# Mutating a minibinder against a gammaproteobacterial macro domain

The target, from a macro domain-containing protein of Gammaproteobacteria: SAGDTVGPVWRDGRHNEPEQLANCYWQSLKLAEQMMLHSIAFPAISCGIYGYPLYQAARIAVTETRDWQRSHKVPKHIVLVAYNEATYKAYQQALATQETAAA

The starting minibinder, 71 residues long: SKAYPPIGVMTAKELKELDESGALKDEPAIVLGESEEEIKVLEEFPDFEVMTVEELIKLAEEIEKAVEKEQ

Computed backbone of the complex, before any changes:
Amino acid sequence: SAGDTVGPVWRDGRHNEPEQLANCYWQSLKLAEQMMLHSIAFPAISCGIYGYPLYQAARIAVTETRDWQRSHKVPKHIVLVAYNEATYKAYQQALATQETAAA
Amino acid sequence: SKAYPPIGVMTAKELKELDESGALKDEPAIVLGESEEEIKVLEEFPDFEVMTVEELIKLAEEIEKAVEKEQ
């Protein structure tokens, strides 16, 4: 919904939550480009009180940020910040799954 | 090795070390948090511009409105 630009509230995955989360990353990167940011660092959007399953959210985060890097030069550095070990492991797993795309 | 650089994945501690190194000091950079707990962690880093994802979106809307008023 329009009020959920910060990230979807997880219900059951059948209310367009994956698309909404992907759009959240994409729109944030679009704004970072418009602001000419060199770097942007993201939290695990929607994974706290909003309840998005961590590994699914991490996959979307990695996918959307890599897709942005392939098509845009700004921001030059995109960082996914892990505030705890579970999130770090989820990001590492998502990156490992994506490693075959760019050879 | 890989054909493309990986997306940077960092712990909050690694991000603090990057900040302290000065690597981003003269580069426009924003570090986003979502929860109050995440924002509290980031506010301990001396030189990052810190905001929520919601605040970033609202700022961009304000800029768009200001540009439209000048037309």
């Amino acid at each position: 919904s329009a009020g959920d630009t910060v990230g979807p509230v997880w219900r059951d995955g059948r209310h367009n939550e994956p698309e909404q989360l992907a759009n959240c990353y994409w729109q944030s990167l679009k704004l970072a480009e418009q602001m000419m940011l060199h770097s942007i660092a993201f939290p695990a959007i929607s994974c706290g009180i909003y309840g998005y399953p961590l590994y699914q959210a991490a996959r979307i985060a990695v996918t959307e940020t890599r897709d942005w890097q392939r098509s845009h030069k700004v921001p030059k550095h995109i960082v996914l910040v892990a505030y705890n070990e579970a999130t770090y492991k989820a990001y590492q797993q998502a990156l490992a799954t994506q490693e075959t795309a760019a050879a | 090795s890989k054909a493309y650089p990986p997306i940077g994945v960092m712990t909050a501690k690694e991000l603090k070390e990057l900040d302290e190194s000065g690597a981003l000091k003269d580069e426009p950079a924003i570090v986003l948090g979502e929860s109050e707990e995440e924002i509290k962690v980031l506010e301990e880093f001396p030189d990052f511009e810190v905001m929520t994802v919601e605040e970033l979106i609202k700022l961009a809307e304000e800029i768009e409105k200001a540009v439209e008023k000048e037309q």

The site centers on two target strands. Binder strand 1 makes backbone hydrogen bonds to target I78, L80 and A82, while binder strand 2 pairs with target S39 and A41. Binder helix 3 lies against the target helix bearing S28 and L31, and binder helices 1 and 2 meet target Y83. All structures and effects here come from a prediction model and may not reflect real binding.

## L to F at position 15, L to M at position 42 and L to Y at position 59

In silico, this mutant's affinity falls far below that of the starting design, which stays the current lead. In the lead, binder L15 rests on target V81, binder L42 rests on target Y83, and binder L59 grazes target M35. The mutant cannot be placed reliably, so there are no new contacts to read. The added rings may crowd the interface, but no single mutation can be blamed.

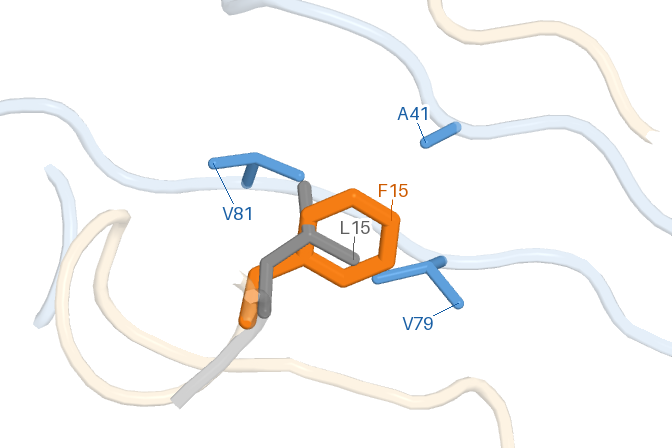
L to F at binder position 15, with the old side chain gray, the new one orange, and target A41, V79 and V81 blue. Dashes in these pictures mark polar contacts in a single prediction; the text counts only contacts that most of the models share.

## A to S at position 3

The predicted effect on binding is neutral, and the mutation is not kept. Position 3 sits in the binder's N-terminal loop, where neither alanine nor serine makes lasting contact with the target. The added hydroxyl apparently has nothing to engage.

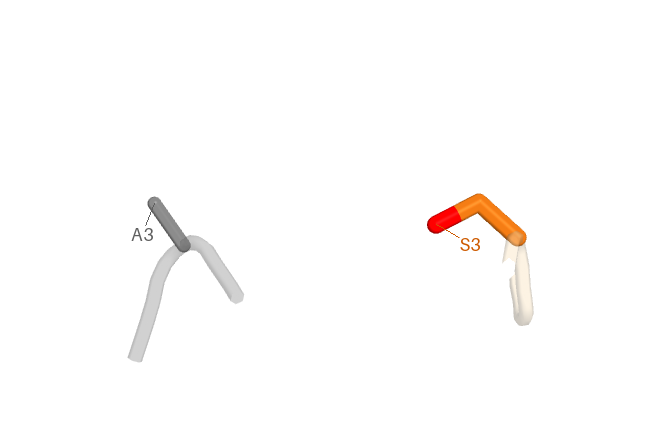
A to S at binder position 3, with the old binder laid onto the new pose and no target residue near enough to draw.

## P to K at position 5, T to V at position 11 and A to R at position 29

This mutant is predicted to bind far less avidly than the current lead. Beforehand, binder P5 in the loop brushes target Q69, binder T11 in strand 1 sits against target Y88, and binder A29 in strand 2 meets target S39. Afterward, no trustworthy complex emerges. A long, charged arginine may fit poorly beside the paired strands, but the loss of proline's rigidity or threonine's hydroxyl could also matter.

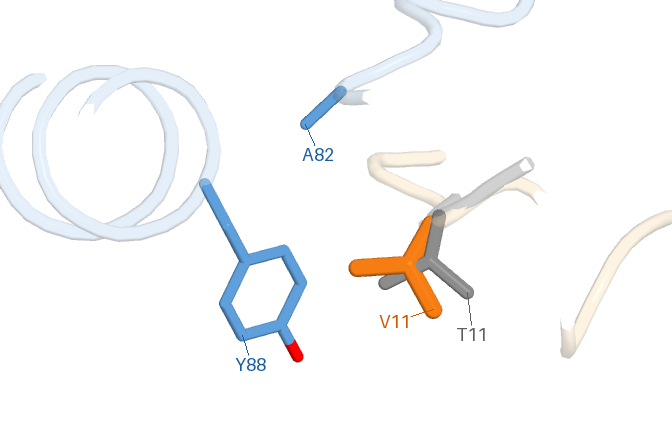
T to V at binder position 11, with target A82 and Y88.

## M to F at position 10

Modeling suggests that this mutation loosens binding relative to the current lead. Binder M10 is central to strand 1: its backbone hydrogen-bonds to target L80 and A82, and its side chain lies on target V79. With phenylalanine, the binder's placement becomes uncertain. Both residues are hydrophobic, so the likely issue is shape, since methionine can bend where a rigid ring cannot.

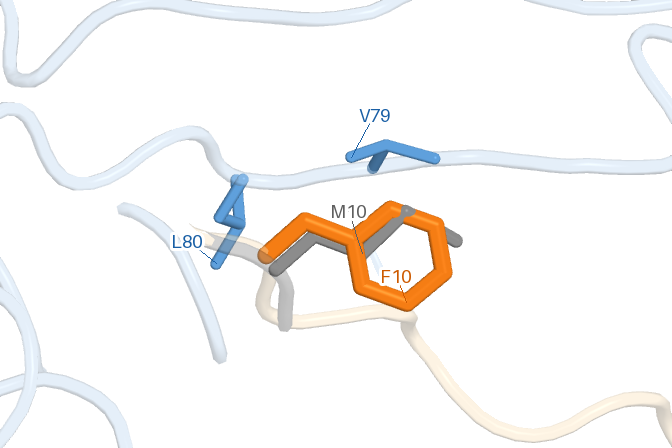
M to F at binder position 10, with target V79 and L80.

## K to M at position 2

The resulting binder is predicted to grip the target about as firmly as the current lead, which stays in place. Neither side chain at this loop position keeps contact with the target, so the lysine's charge seems to contribute little.

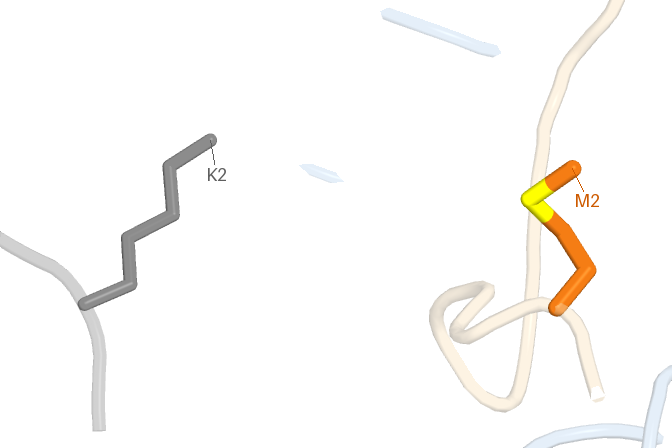
K to M at binder position 2, with the old binder laid onto the new pose and no target residue within drawing range.

## I to T at position 57

The computed affinity is on par with that of the current lead. Binder I57, in helix 3, only skims target T5 and S28. Threonine forms a hydrogen bond to target T5 and leans on target V6. A new hydrogen bond must repay the cost of stripping water from both partners, which may be why nothing is gained. Isoleucine stays.

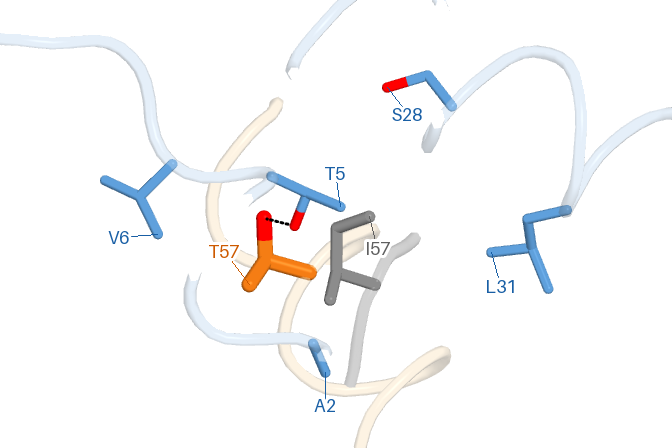
I to T at binder position 57, with target A2, T5, V6, S28 and L31.

## V to A at position 31

The predicted effect on binding is favorable, and this mutant becomes the current lead. Binder V31, in strand 2, presses against target A41, whereas alanine hardly reaches it. Elsewhere, binder I7 gains contact with target I78, and binder I57 with target C24.

The neighboring binder residues I30 and L32 both hydrogen-bond to the backbone of target A41, so the chains run close together here. Trimming a branched side chain plausibly lets the whole binder settle better, even at the cost of a local contact.

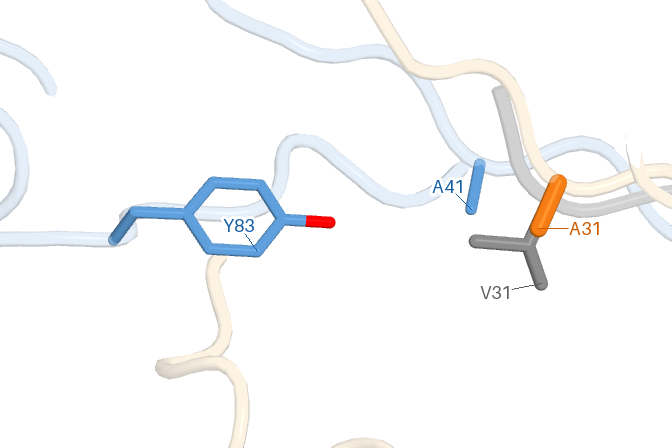
V to A at binder position 31, with target A41 and Y83.

## I to A at position 7

This mutant is expected to bind about as well as the current lead and is not carried forward. Binder I7, in strand 1, nestles among target T65, R66, I78 and L80. Alanine retains only glancing contact with target T65, R66, Q69 and I78. The contacts do not explain why so much packing is dispensable, though the adjacent backbone pairing may be enough to hold the strand.

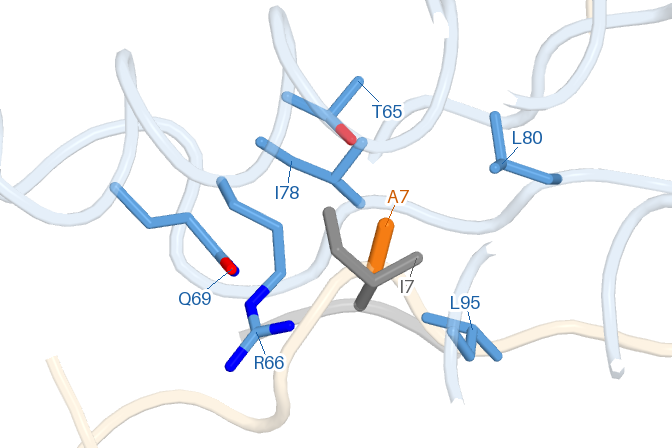
I to A at binder position 7, with target T65, R66, Q69, I78, L80 and L95.

## I to K at position 30, L to E at position 59 and E to K at position 64

Modeling suggests that these mutations greatly loosen binding compared with the current lead. In the lead, binder I30 covers target M35 and L37 while its backbone pairs with target S39 and A41. In helix 3, binder L59 lies against target L31, and binder E64 forms a salt bridge with target K30.

The mutant has no dependable docked arrangement. It puts charges at two hydrophobic contacts and turns an attractive charge pair into a potentially repulsive one. Each change could hurt, but their shares cannot be separated.

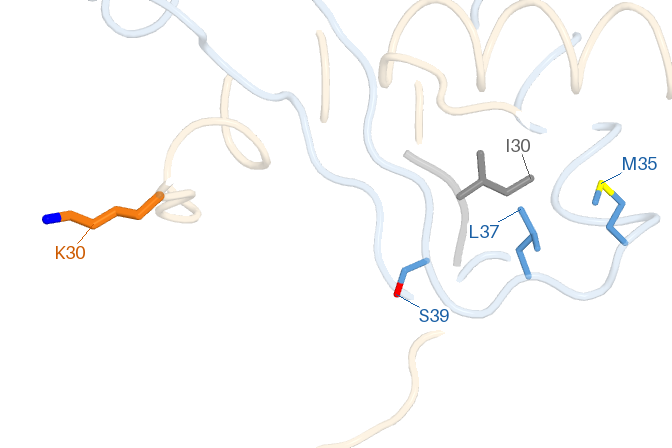
I to K at binder position 30, with the mutant laid onto the earlier design's pose beside target M35, L37 and S39.

## L to I at position 32

This mutation yields a binder expected to grip less firmly than the current lead. Binder L32, in strand 2, sits against target I40 and F42 and hydrogen-bonds through its backbone to target A41. Isoleucine keeps all of this and also reaches target P43. However, binder V53 loses its contact with that proline, and binder I57 loses target C24. Branching closer to the backbone may nudge helix 3 away, so that a local gain costs more elsewhere.

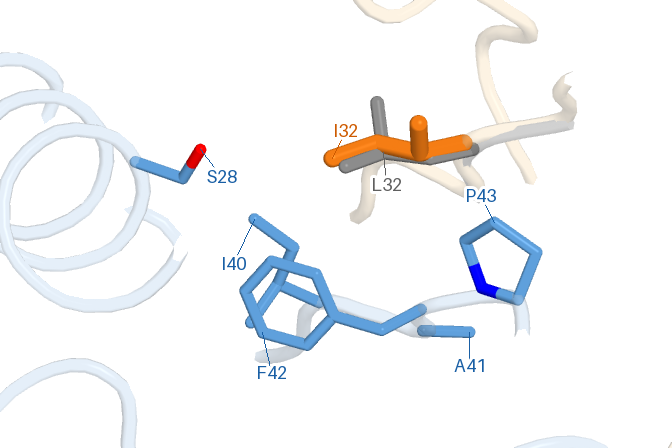
L to I at binder position 32, with target S28, I40, A41, F42 and P43.

## L to F at position 56

In silico, affinity improves over the current lead, so F56 is carried forward alongside A31. From helix 3, binder L56 contacts target S28 and L31. Phenylalanine keeps both and extends to target M35 and I40. The ring appears to fill a hydrophobic space between the target's helix and strand that leucine only partly occupies. Farther away, binder Y4 picks up target R70, while binder I7 lets go of target I78.

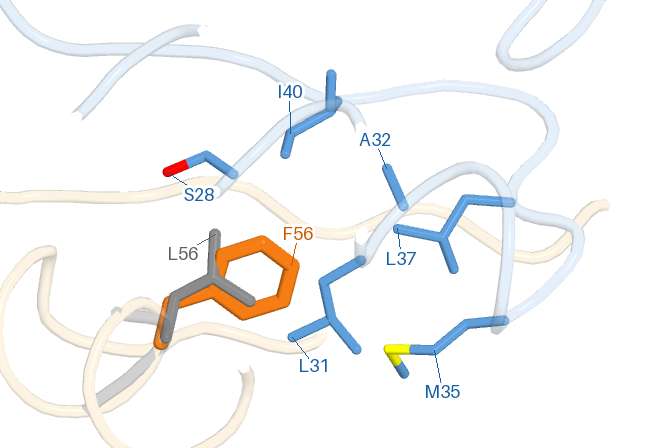
L to F at binder position 56, with target S28, L31, A32, M35, L37 and I40.

## P to I at position 6

The prediction shows essentially no effect on binding, so the current lead stands. Binder P6, in the loop before strand 1, lightly touches target Q69 and I78. Isoleucine makes fuller contact with Q69 and adds a backbone hydrogen bond to I78, while binder Y4 loses target R70. The extra strand pairing may be offset by that loss or by a more flexible loop.

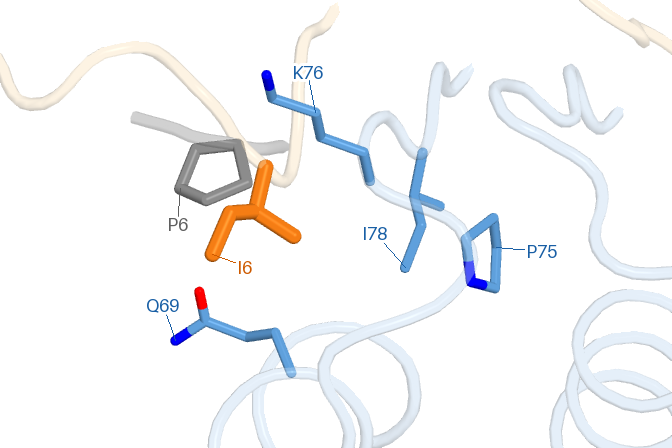
P to I at binder position 6, with target Q69, P75, K76 and I78.

## G to V at position 33

This mutant is predicted to bind less avidly than the current lead. Binder G33, in strand 2, just reaches target P43, and valine makes only marginal contact with target P43 and Y83.

The larger changes are remote. Binder F56 gains target A32, and binder L59 moves from target L31 to M35, while binder P28 and I57 lose their packing against target H38 and C24, respectively. This suggests that accommodating a side chain here shifts the binder into a poorer fit.

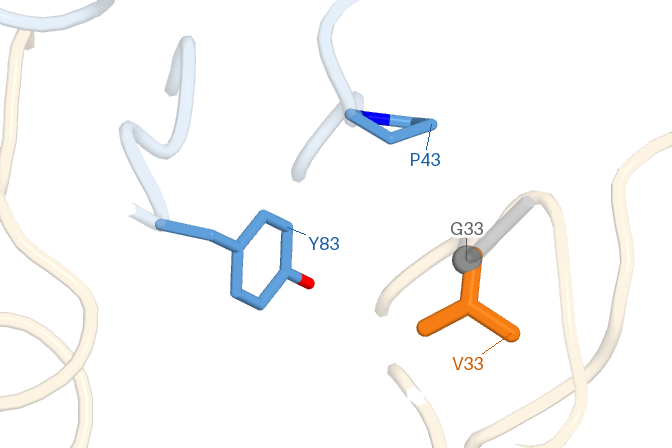
G to V at binder position 33, with target P43 and Y83.

## K to P at position 2, T to S at position 11 and E to D at position 64

The modeled complex suggests tighter binding than with the current lead, and all three mutations are kept. Binder position 2 still has no stable target contact, S11 rests on target Y88 as threonine does, and binder D64 preserves the salt bridge to target K30. Binder V9 loses a contact with target L80.

These contacts do not account for the gain. Proline might stiffen the terminus, or the shorter aspartate might give up less freedom in the salt bridge, but no mutation is tested alone.

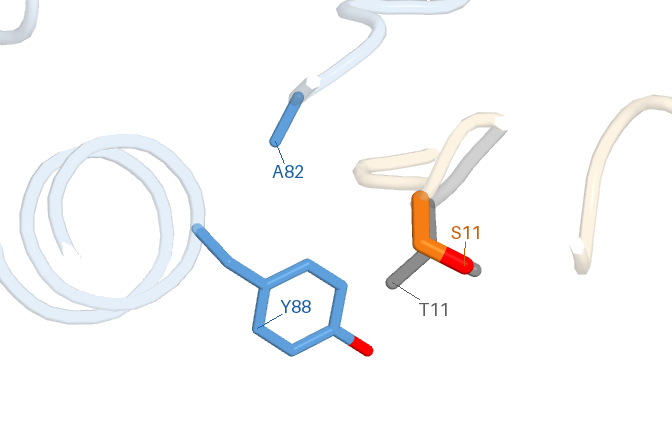
T to S at binder position 11, with target A82 and Y88.

## L to Y at position 32

The resulting binder is predicted to grip far less firmly than the current lead. Binder L32 fits against target I40 and F42, with its backbone bonded to target A41, whereas the tyrosine mutant finds no convincing position on the target. A large ring with a polar tip probably cannot fit there. Since isoleucine also falls short, this spot seems to select for leucine's shape as well as its hydrophobicity.

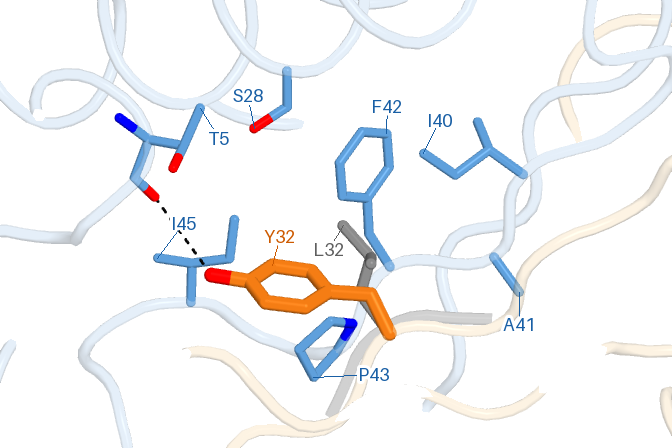
L to Y at binder position 32, with target T5, S28, I40, A41, F42, P43 and I45.

## I to N at position 7, A to P at position 12 and E to K at position 54

The computed affinity is on par with that of the current lead, and the mutations are not kept. Binder N7 gives up isoleucine's packing against target T65, R66 and L80 and merely brushes target H77 and I78. In helix 1, binder P12 has no amide hydrogen and loses alanine's backbone bond to target A82, but it keeps target Y83 and adds V81. Binder K54, in helix 3, contacts target V6 just as glutamate does.

Binder V9, S11 and L15 also lose contact with target L95, Y88 and V81, respectively. The even outcome is hard to explain from these contacts, and opposing effects may be hidden in the combination.

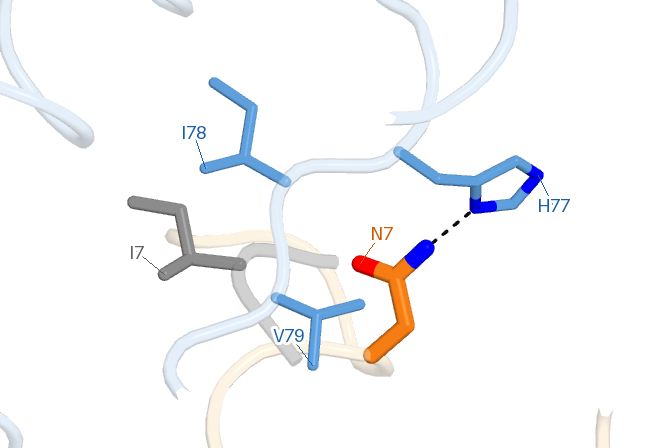
I to N at binder position 7, with the old binder laid onto the new pose beside target H77, I78 and V79.

## The best design and what the target favors

The best design overall: SPAYPPIGVMSAKELKELDESGALKDEPAIALGESEEEIKVLEEFPDFEVMTVEEFIKLAEEIDKAVEKEQ

It carries K to P at position 2, T to S at position 11, V to A at position 31, L to F at position 56 and E to D at position 64. Its interface is modeled with confidence, and its predicted binding is far better than that of the starting design.

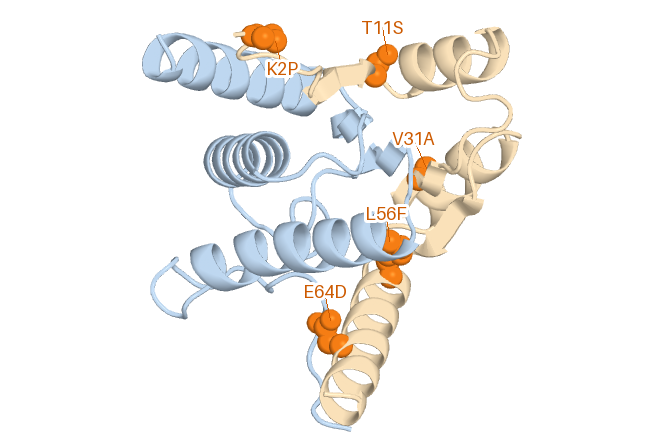
The whole final complex, with the target pale blue, the binder pale orange, and side chains that differ from the start as orange spheres.

The predictions favor a binder built on backbone pairing with both target strands. Binder G8, M10 and A12 bond to target I78, L80 and A82, while binder P28, I30 and L32 bond to target H38, S39 and A41. Along binder strand 2, they favor an alternation of hydrophobic and very small side chains: isoleucine at 30, alanine at 31, leucine at 32 and glycine at 33. In strand 1, flexible methionine is preferred to phenylalanine at 10.

Extra bulk is favored at binder position 56, where phenylalanine spans target S28, L31, M35 and I40. The best design also keeps a hydrophobic residue at 59 against target L31 and an acidic one at 64 facing target K30, although these positions are changed only in combinations. Binder positions 2, 3, 6, 7 and 57 tolerate the substitutions tried.

The predictions argue against rings at binder positions 10 and 32 and against beta-branched side chains at 31 through 33. With less certainty about each individual change, they also disfavor charges at the hydrophobic contacts of binder positions 30 and 59, and a positive charge opposite target K30.